The target is NrdH-redoxin from Euryarchaeota: MVIKIFTLPNCPHCKILKDKIRSVGIPFKELDMEDPDCMTDLIMDGVYVKEGPVLFIDGRYYTHDQIFDKQNNLSQEISRIFDSWTKNL

The starting binder is a nanobody, numbered sequentially along its chain: QVQLQESGGGLVQPGGSLRLSCAASGSISSLNVMGWYRQTPGNQRELVATIISNGITAYADSLKGRFTISRENAENTVYLQMNSLKPEDTAIYYCKYAEISNRGNGPQYWGQGTQVTVSS

This is the structural model for those sequences.
Amino acid sequence: MVIKIFTLPNCPHCKILKDKIRSVGIPFKELDMEDPDCMTDLIMDGVYVKEGPVLFIDGRYYTHDQIFDKQNNLSQEISRIFDSWTKNL
Amino acid sequence: QVQLQESGGGLVQPGGSLRLSCAASGSISSLNVMGWYRQTPGNQRELVATIISNGITAYADSLKGRFTISRENAENTVYLQMNSLKPEDTAIYYCKYAEISNRGNGPQYWGQGTQVTVSS
């Protein structure tokens, strides 16, 4: 399982997401969206956003609006994924 | 609402060159990405090259060095210069436009395609 989080400086939702994944105990790579090589990779993979976080799980990307709901909680889809990780421990 | 018009395709001999053009019209955002994809029968569209409105380019690894993407922002037009063409470059070439949004992908737009045929 490969997990990447694309982040920006001064990004409260990036911190929230990182903290939640750390609390589950799953390792991830952090990538800087201000790095042109990272932005180019996102564009080439069909991810067209300038704000983070962007979450990558085993070949699938999730943008900020797919990760968080309008109340700034984890979306139902992401919550189910995280729950599946804790069930497999 | 963005419309894309491709042109510049045709028949060319191996080793030849072609220059594709794609003009975008309608509600063009200041921060966008345009690109070229190609498709052969029975296969999915594959990325050829992209260019962001700020000028940053990217290319599929297999095509680097032979193809050059460029854009003219005042005309919202992108170009694909294709040099040293090979028979395996034969495909329909599609222009794509996408807005770079804040937090989620917006709608994406495709052109109708232009045929490139490389044959002796």

Every structure here is computed, and every verdict on binding is a prediction rather than a measurement.

Problem: The starting nanobody is the current lead, and its Ile52, in CDR2, packs against Ile43 on a target helix. Does Ile52 to Pro push predicted affinity up or down?

Solution: Down. Pro52 makes no lasting contact with the target, and the nanobody docks differently. Proline probably gives up a useful hydrophobic contact while constraining the loop's backbone.

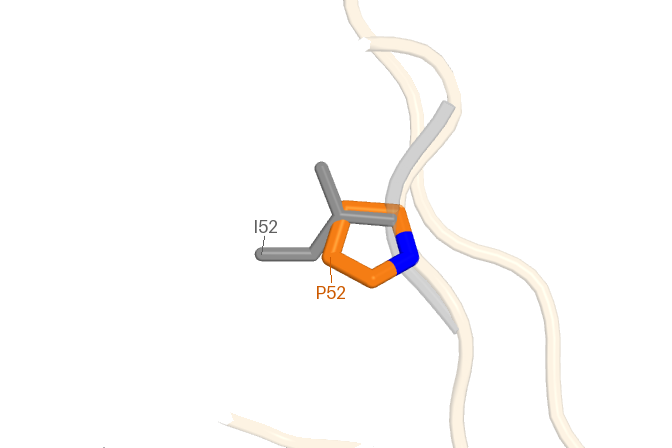
Ile52 to Pro, with the old binder overlaid on the new pose and no target residue near enough to draw; close-ups show old side chains in gray, new ones in orange and target residues in blue. Each close-up shows one of several predicted models, with close polar atoms joined by dashes; the text goes by what most predictions agree on, which may be fewer bonds.

Problem: Binder Ile56 in CDR2 grazes target Thr40, while Ala98 in CDR3 rests against target Tyr48. Is predicted binding up, down or flat after Ile56 to Pro plus Ala98 to Ile?

Solution: Down. Pro56 only skims Pro36 and Thr40. Ile98 still meets Tyr48, but binder Val33 and Lys96 lose that ring, and Ile100 loses target Ile43. Crowding at position 98 is plausible, though the proline may contribute.

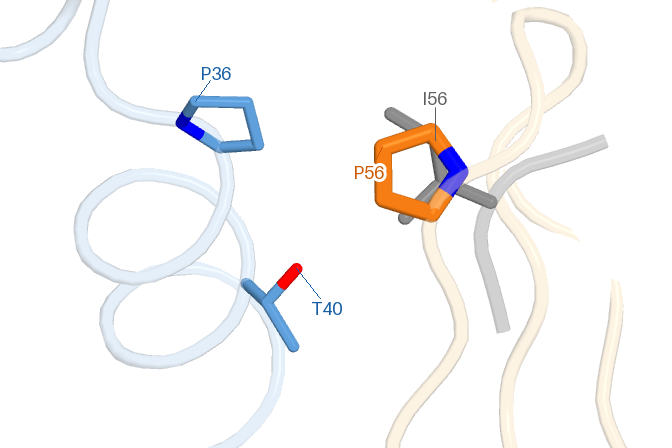
Ile56 to Pro, beside target Pro36 and Thr40.

Problem: Binder Arg103, in CDR3, lies against target Glu51 and His64, forms a salt bridge with Glu51, and makes hydrogen bonds involving the backbone with Thr63 and Asp65. Would one expect Arg103 to Tyr to bind less well than the current lead?

Solution: No, comparable binding is expected, so the lead stays. Tyr103 keeps the packing and those hydrogen bonds, adding a backbone bond to His64, while binder Asn102 loses one to target Lys50. The salt bridge appears dispensable.

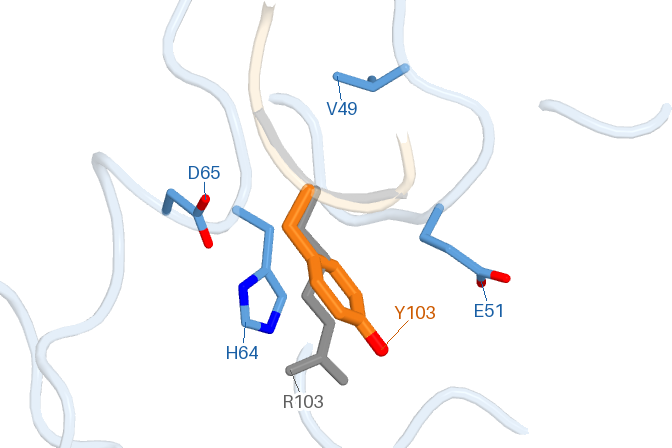
Arg103 to Tyr, among target Val49, Glu51, His64 and Asp65.

Problem: Besides Arg103's contacts around target Glu51 and His64, CDR3 places Gln108 against target Tyr48. Is a mutant with Arg103 to Leu and Gln108 to Trp worth synthesizing for tighter binding?

Solution: No, it is predicted to bind far worse. No reliable docked arrangement emerges, so contacts cannot explain the drop or tell us which mutation is responsible.

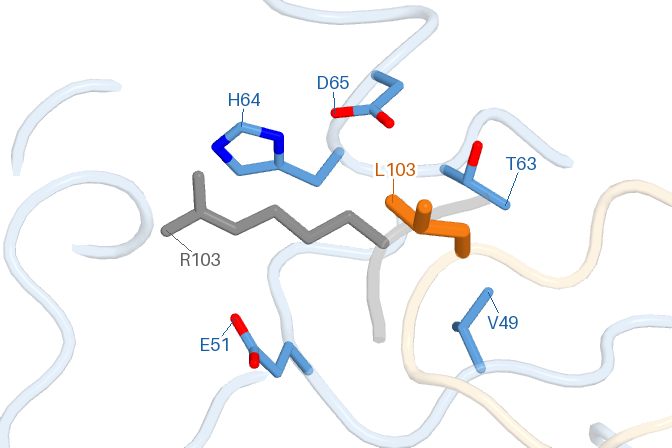
Arg103 to Leu, overlaid on the earlier design's pose, with target Val49, Glu51, Thr63, His64 and Asp65.

Problem: Binder Ser101, in CDR3, makes backbone-to-backbone hydrogen bonds with target Tyr48 and Lys50, and Gln108 leans on Tyr48. True or false: Ser101 to Asn with Gln108 to Glu changes predicted binding very little.

Solution: False; it deteriorates sharply. Asn101 keeps both bonds, but Glu108 hardly reaches Tyr48. Binder Asn102 loses its backbone bonds to Lys50 and Glu51, and Val33 loses target Ile43. New contacts, including an Asn102 hydrogen bond to Glu51 and an Arg103 salt bridge to target Asp65, apparently cannot compensate. Either mutation could be the cause.

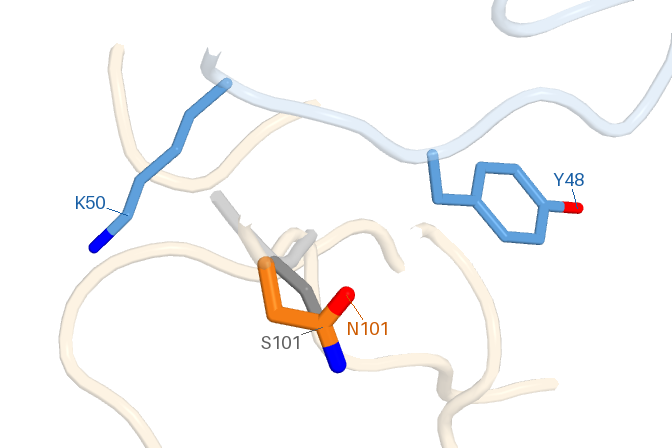
Ser101 to Asn, next to target Tyr48 and Lys50.

Problem: The methyl group of binder Ala98 sits against target Tyr48. Which way does Ala98 to Ser push predicted affinity?

Solution: Down, and a long way. The mutant has no convincing pose to inspect. Serine adds only a hydroxyl, which suggests a snug, nonpolar spot where a polar group is costly to bury.

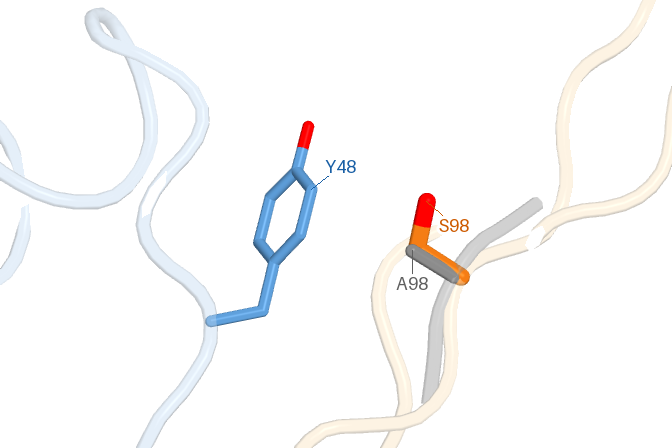
Ala98 to Ser, beside target Tyr48.

Problem: In CDR3, Glu99 brushes target Tyr48, while Asn105 packs against it and hydrogen-bonds to the backbone of target Gly46 and Tyr48. Up, down or flat: predicted binding after Glu99 to Gln and Asn105 to His?

Solution: Down. Gln99 remains peripheral, and His105 only skims the Gly46 to Val49 loop, Thr63 and Gln66. Losing the hydrogen bonds from asparagine's compact amide is the likelier explanation, although the charge removed at position 99 could matter too.

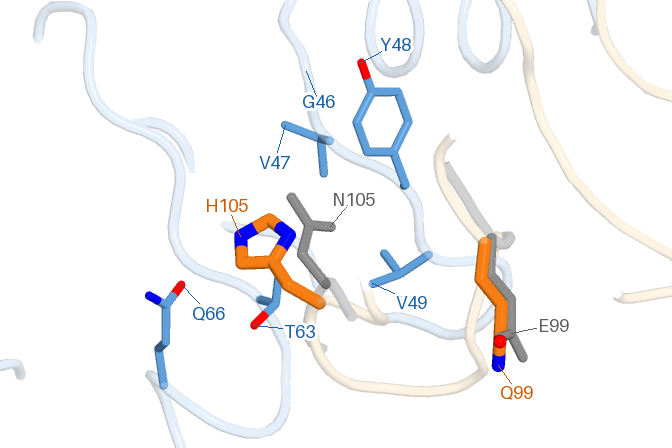
Asn105 to His and Glu99 to Gln, with target Gly46, Val47, Tyr48, Val49, Thr63 and Gln66.

Problem: Binder Tyr59, in CDR2, makes glancing contact with target Met44, and Ser101 pairs with the backbone of target Tyr48 and Lys50. Should we anticipate weaker binding from Tyr59 to Ala plus Ser101 to Asp?

Solution: Yes, much weaker binding is anticipated, and the complex cannot be placed with confidence. Aspartate might disturb the backbone pairing, or removing the tyrosine might unsettle the nanobody itself, but both are guesses.

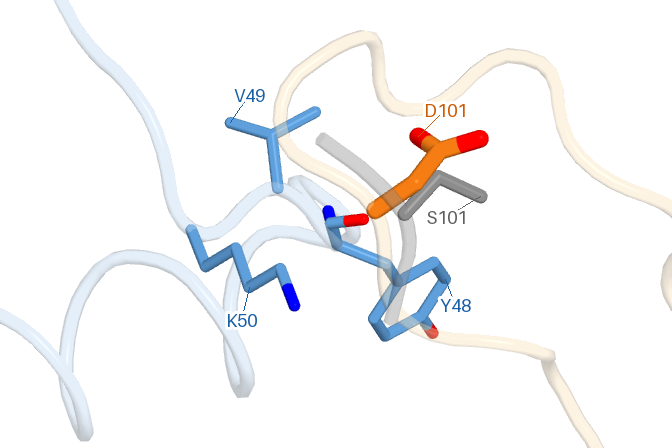
Ser101 to Asp, overlaid on the earlier design's pose, with target Tyr48, Val49 and Lys50.

Problem: Binder Arg103 reaches across target Glu51 and His64, with a salt bridge to the glutamate. If the goal is tighter binding, is Arg103 to Lys worth making?

Solution: Probably not; predicted binding looks unchanged, and the lead stays. Lys103 forms no salt bridge but, like tyrosine, keeps the packing and hydrogen-bonds through the backbone with target Thr63, His64 and Asp65. Reach and backbone placement seem to matter more than charge.

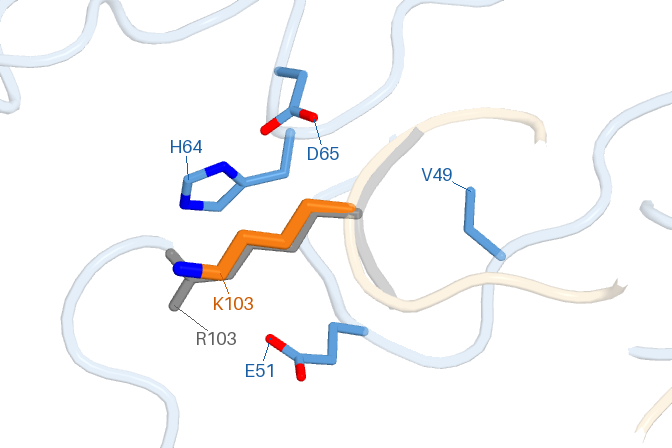
Arg103 to Lys, among target Val49, Glu51, His64 and Asp65.

Problem: Binder Ile100, in CDR3, nestles among target Ile43, Tyr48, Val49 and Lys50, while Arg103 spans Glu51 and His64. True or false: Ile100 to Leu with Arg103 to Ile barely alters predicted binding.

Solution: False; it gets worse. Leu100 retains only Tyr48 and Val49. Ile103 packs on target Asp65 alone, without arginine's hydrogen bonds, and binder Asn102 loses its backbone bond to Lys50. Both new side chains seem to fit less well, so the blame cannot be divided.

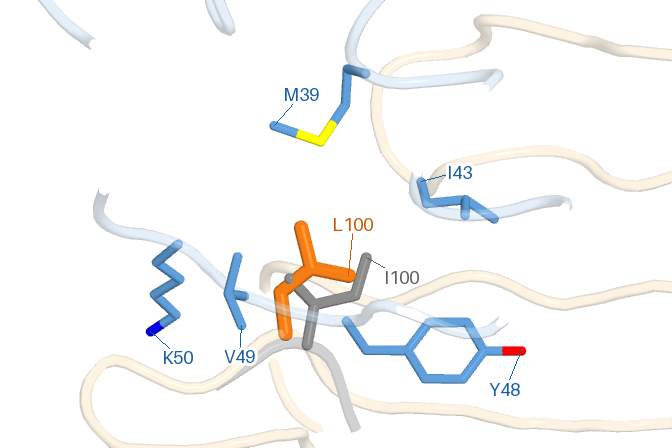
Ile100 to Leu, with target Met39, Ile43, Tyr48, Val49 and Lys50.

Problem: Binder Leu31, in CDR1, just grazes target Lys50, and Gly104, in CDR3, lightly touches target Val49, Thr63 and Asp65. Do Leu31 to Ile and Gly104 to Ser move predicted affinity up or down?

Solution: Up, and this mutant becomes the current lead. Ile31 still only grazes Lys50, while Ser104 now packs against Asp65. Replacing a flexible glycine may also steady CDR3, but neither mutation is tested alone.

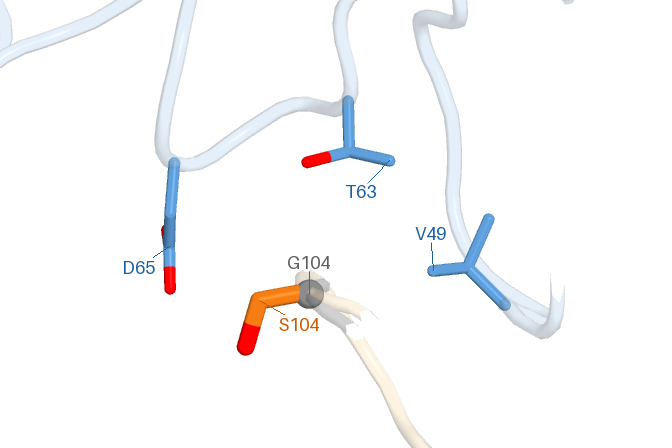
Gly104 to Ser, near target Val49, Thr63 and Asp65.

Problem: In the current lead, CDR2's Thr50 makes only slight contact with target Ile43. Is predicted binding up, down or flat after Thr50 to Val?

Solution: Up, so Val50 joins the lead. It packs against Ile43, and binder Ala58 gains contact with target Thr40, though Ser104 stops packing on target Asp65. Valine keeps threonine's shape but swaps the hydroxyl for a methyl, which probably suits this greasy helix face better.

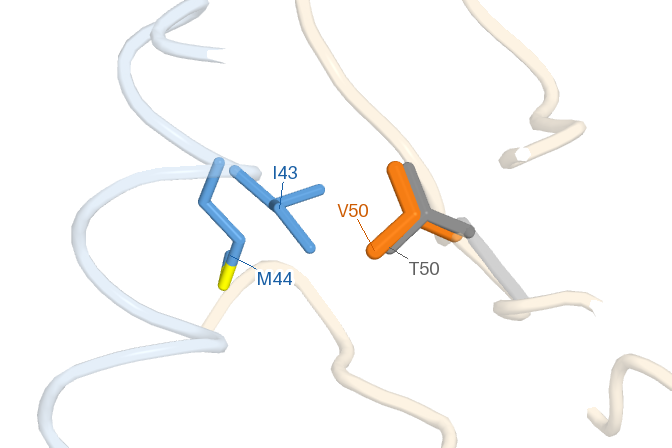
Thr50 to Val, facing target Ile43 and Met44.

Problem: Binder Ile56 skims target Thr40, and Ile100 now contacts target Tyr48, Val49 and Lys50. Would one expect Ile56 to Leu plus Ile100 to Phe to bind less well than the current lead?

Solution: No, better binding is expected, and both mutations are carried forward. Leu56 packs against target Pro36 and Thr40, and Phe100 extends to Ile43 while keeping the loop contacts. Binder Lys96 regains its packing on Tyr48, and Gly106 adds a backbone bond to it. Meanwhile, Arg103 loses its bond to target Thr63 and Asn105 its packing on Tyr48. Fuller hydrophobic coverage probably helps, whichever mutation contributes more.

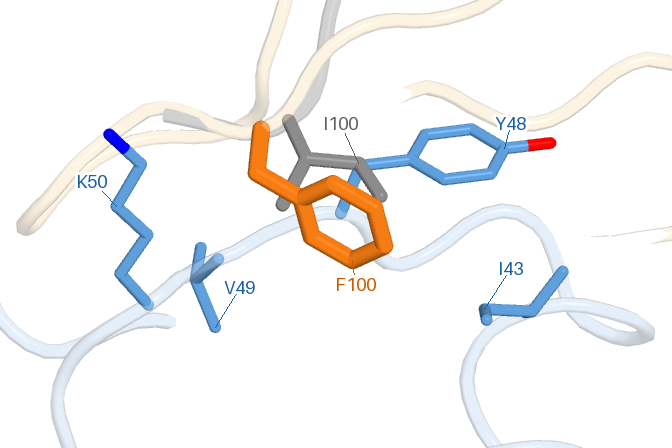
Ile100 to Phe, among target Ile43, Tyr48, Val49 and Lys50.

Problem: Binder Ala98 still rests on target Tyr48. Is Ala98 to Val worth synthesizing in pursuit of tighter binding?

Solution: No, it is predicted to bind far worse. Val98 touches Tyr48, but binder Val33 and Lys96 lose their packing on the ring and Gly106 loses its backbone bond. Asn105 regains its packing and Arg103 its bond to target Thr63, evidently too little in return. Together with the serine and isoleucine mutants, this suggests there is little room for anything beyond a methyl.

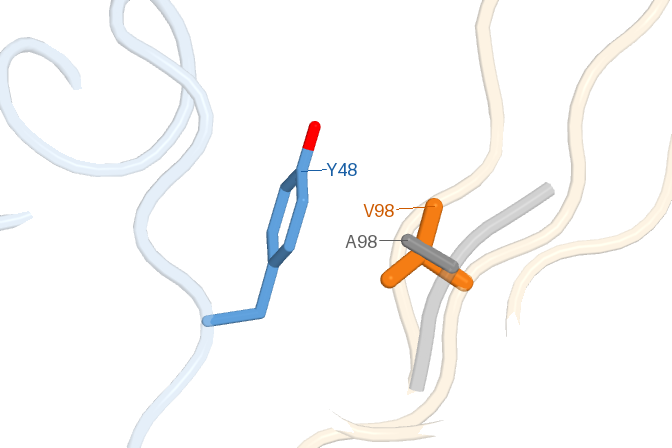
Ala98 to Val, beside target Tyr48.

Problem: Binder Tyr59 brushes target Met44, and Ser101 maintains its backbone bonds to target Tyr48 and Lys50. True or false: Tyr59 to Trp with Ser101 to Phe leaves predicted binding much the same.

Solution: False; it falls steeply, and no trustworthy pose remains to explain why. Every mutant that enlarges Ser101 has fared badly, hinting at tight space, but each carries a second mutation.

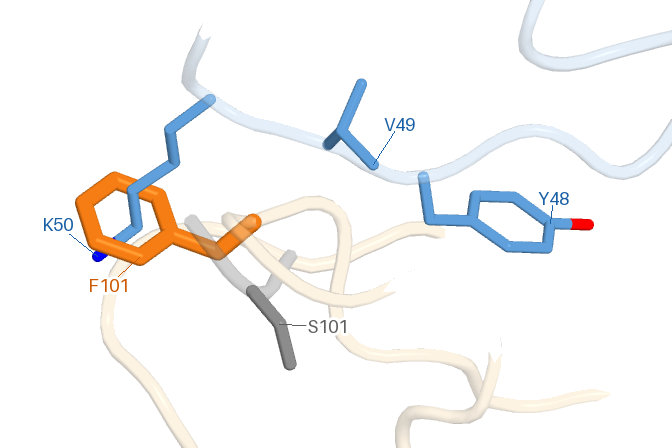
Ser101 to Phe, overlaid on the earlier design's pose, with target Tyr48, Val49 and Lys50.

Problem: Binder Asn102, in CDR3, packs against target Glu51 and shares a backbone hydrogen bond with it. Does Asn102 to Arg push predicted affinity up or down?

Solution: Neither direction, it seems, so the lead stays. Arg102 keeps those contacts and adds a salt bridge to Glu51 and a backbone bond to target Lys50. The cost of pulling charged groups away from water may cancel the gain.

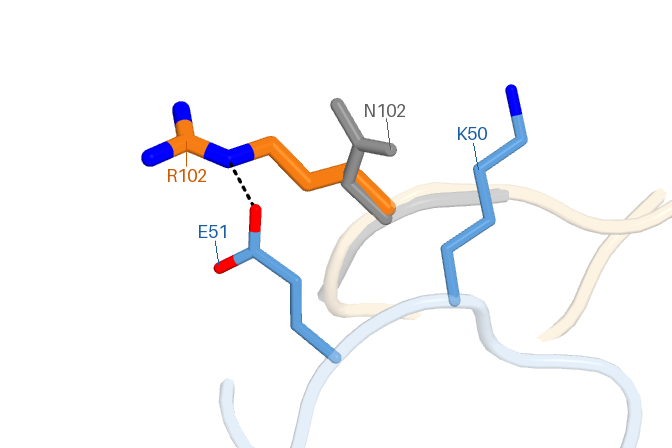
Asn102 to Arg, beside target Lys50 and Glu51.

The best design overall carries Leu31 to Ile, Thr50 to Val, Ile56 to Leu, Ile100 to Phe and Gly104 to Ser. It has a confidently modelled interface and is predicted to bind far better than the starting nanobody: QVQLQESGGGLVQPGGSLRLSCAASGSISSINVMGWYRQTPGNQRELVAVIISNGLTAYADSLKGRFTISRENAENTVYLQMNSLKPEDTAIYYCKYAEFSNRSNGPQYWGQGTQVTVSS

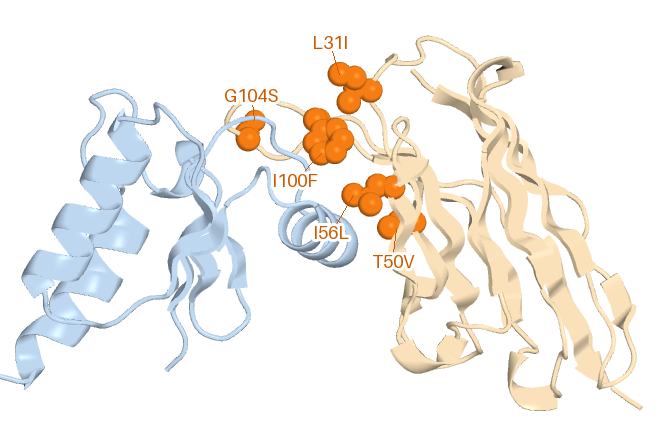
The whole final complex, with the target in pale blue, the binder in pale orange and side chains that differ from the start as orange spheres.

So what does this target want? The predictions favor hydrophobic cover over its helical residues Pro36, Met39, Thr40, Ile43 and Met44, supplied by binder Val33, Leu47, Val50, Ile52, Leu56 and Ala58. Phe100 links that patch to the target's neighboring loop. Valine over threonine at position 50 is the one gain traced to a single mutation, while proline at 52 is unfavorable.

On the loop, the predictions favor enclosing target Tyr48 with binder Val33, Lys96, Ala98, Phe100 and Gln108. Position 98 does best as alanine, with larger or polar replacements to be avoided. Ser101 and Asn105 look safest left alone, preserving their hydrogen bonds to the target's backbone.

Near target Glu51 and His64, the models accept Arg, Lys or Tyr at binder position 103, whereas mutants containing Leu or Ile there do worse, albeit alongside other changes. Adding or removing a salt bridge to Glu51 makes little predicted difference, so close packing and intact backbone pairing look like better priorities than extra charge.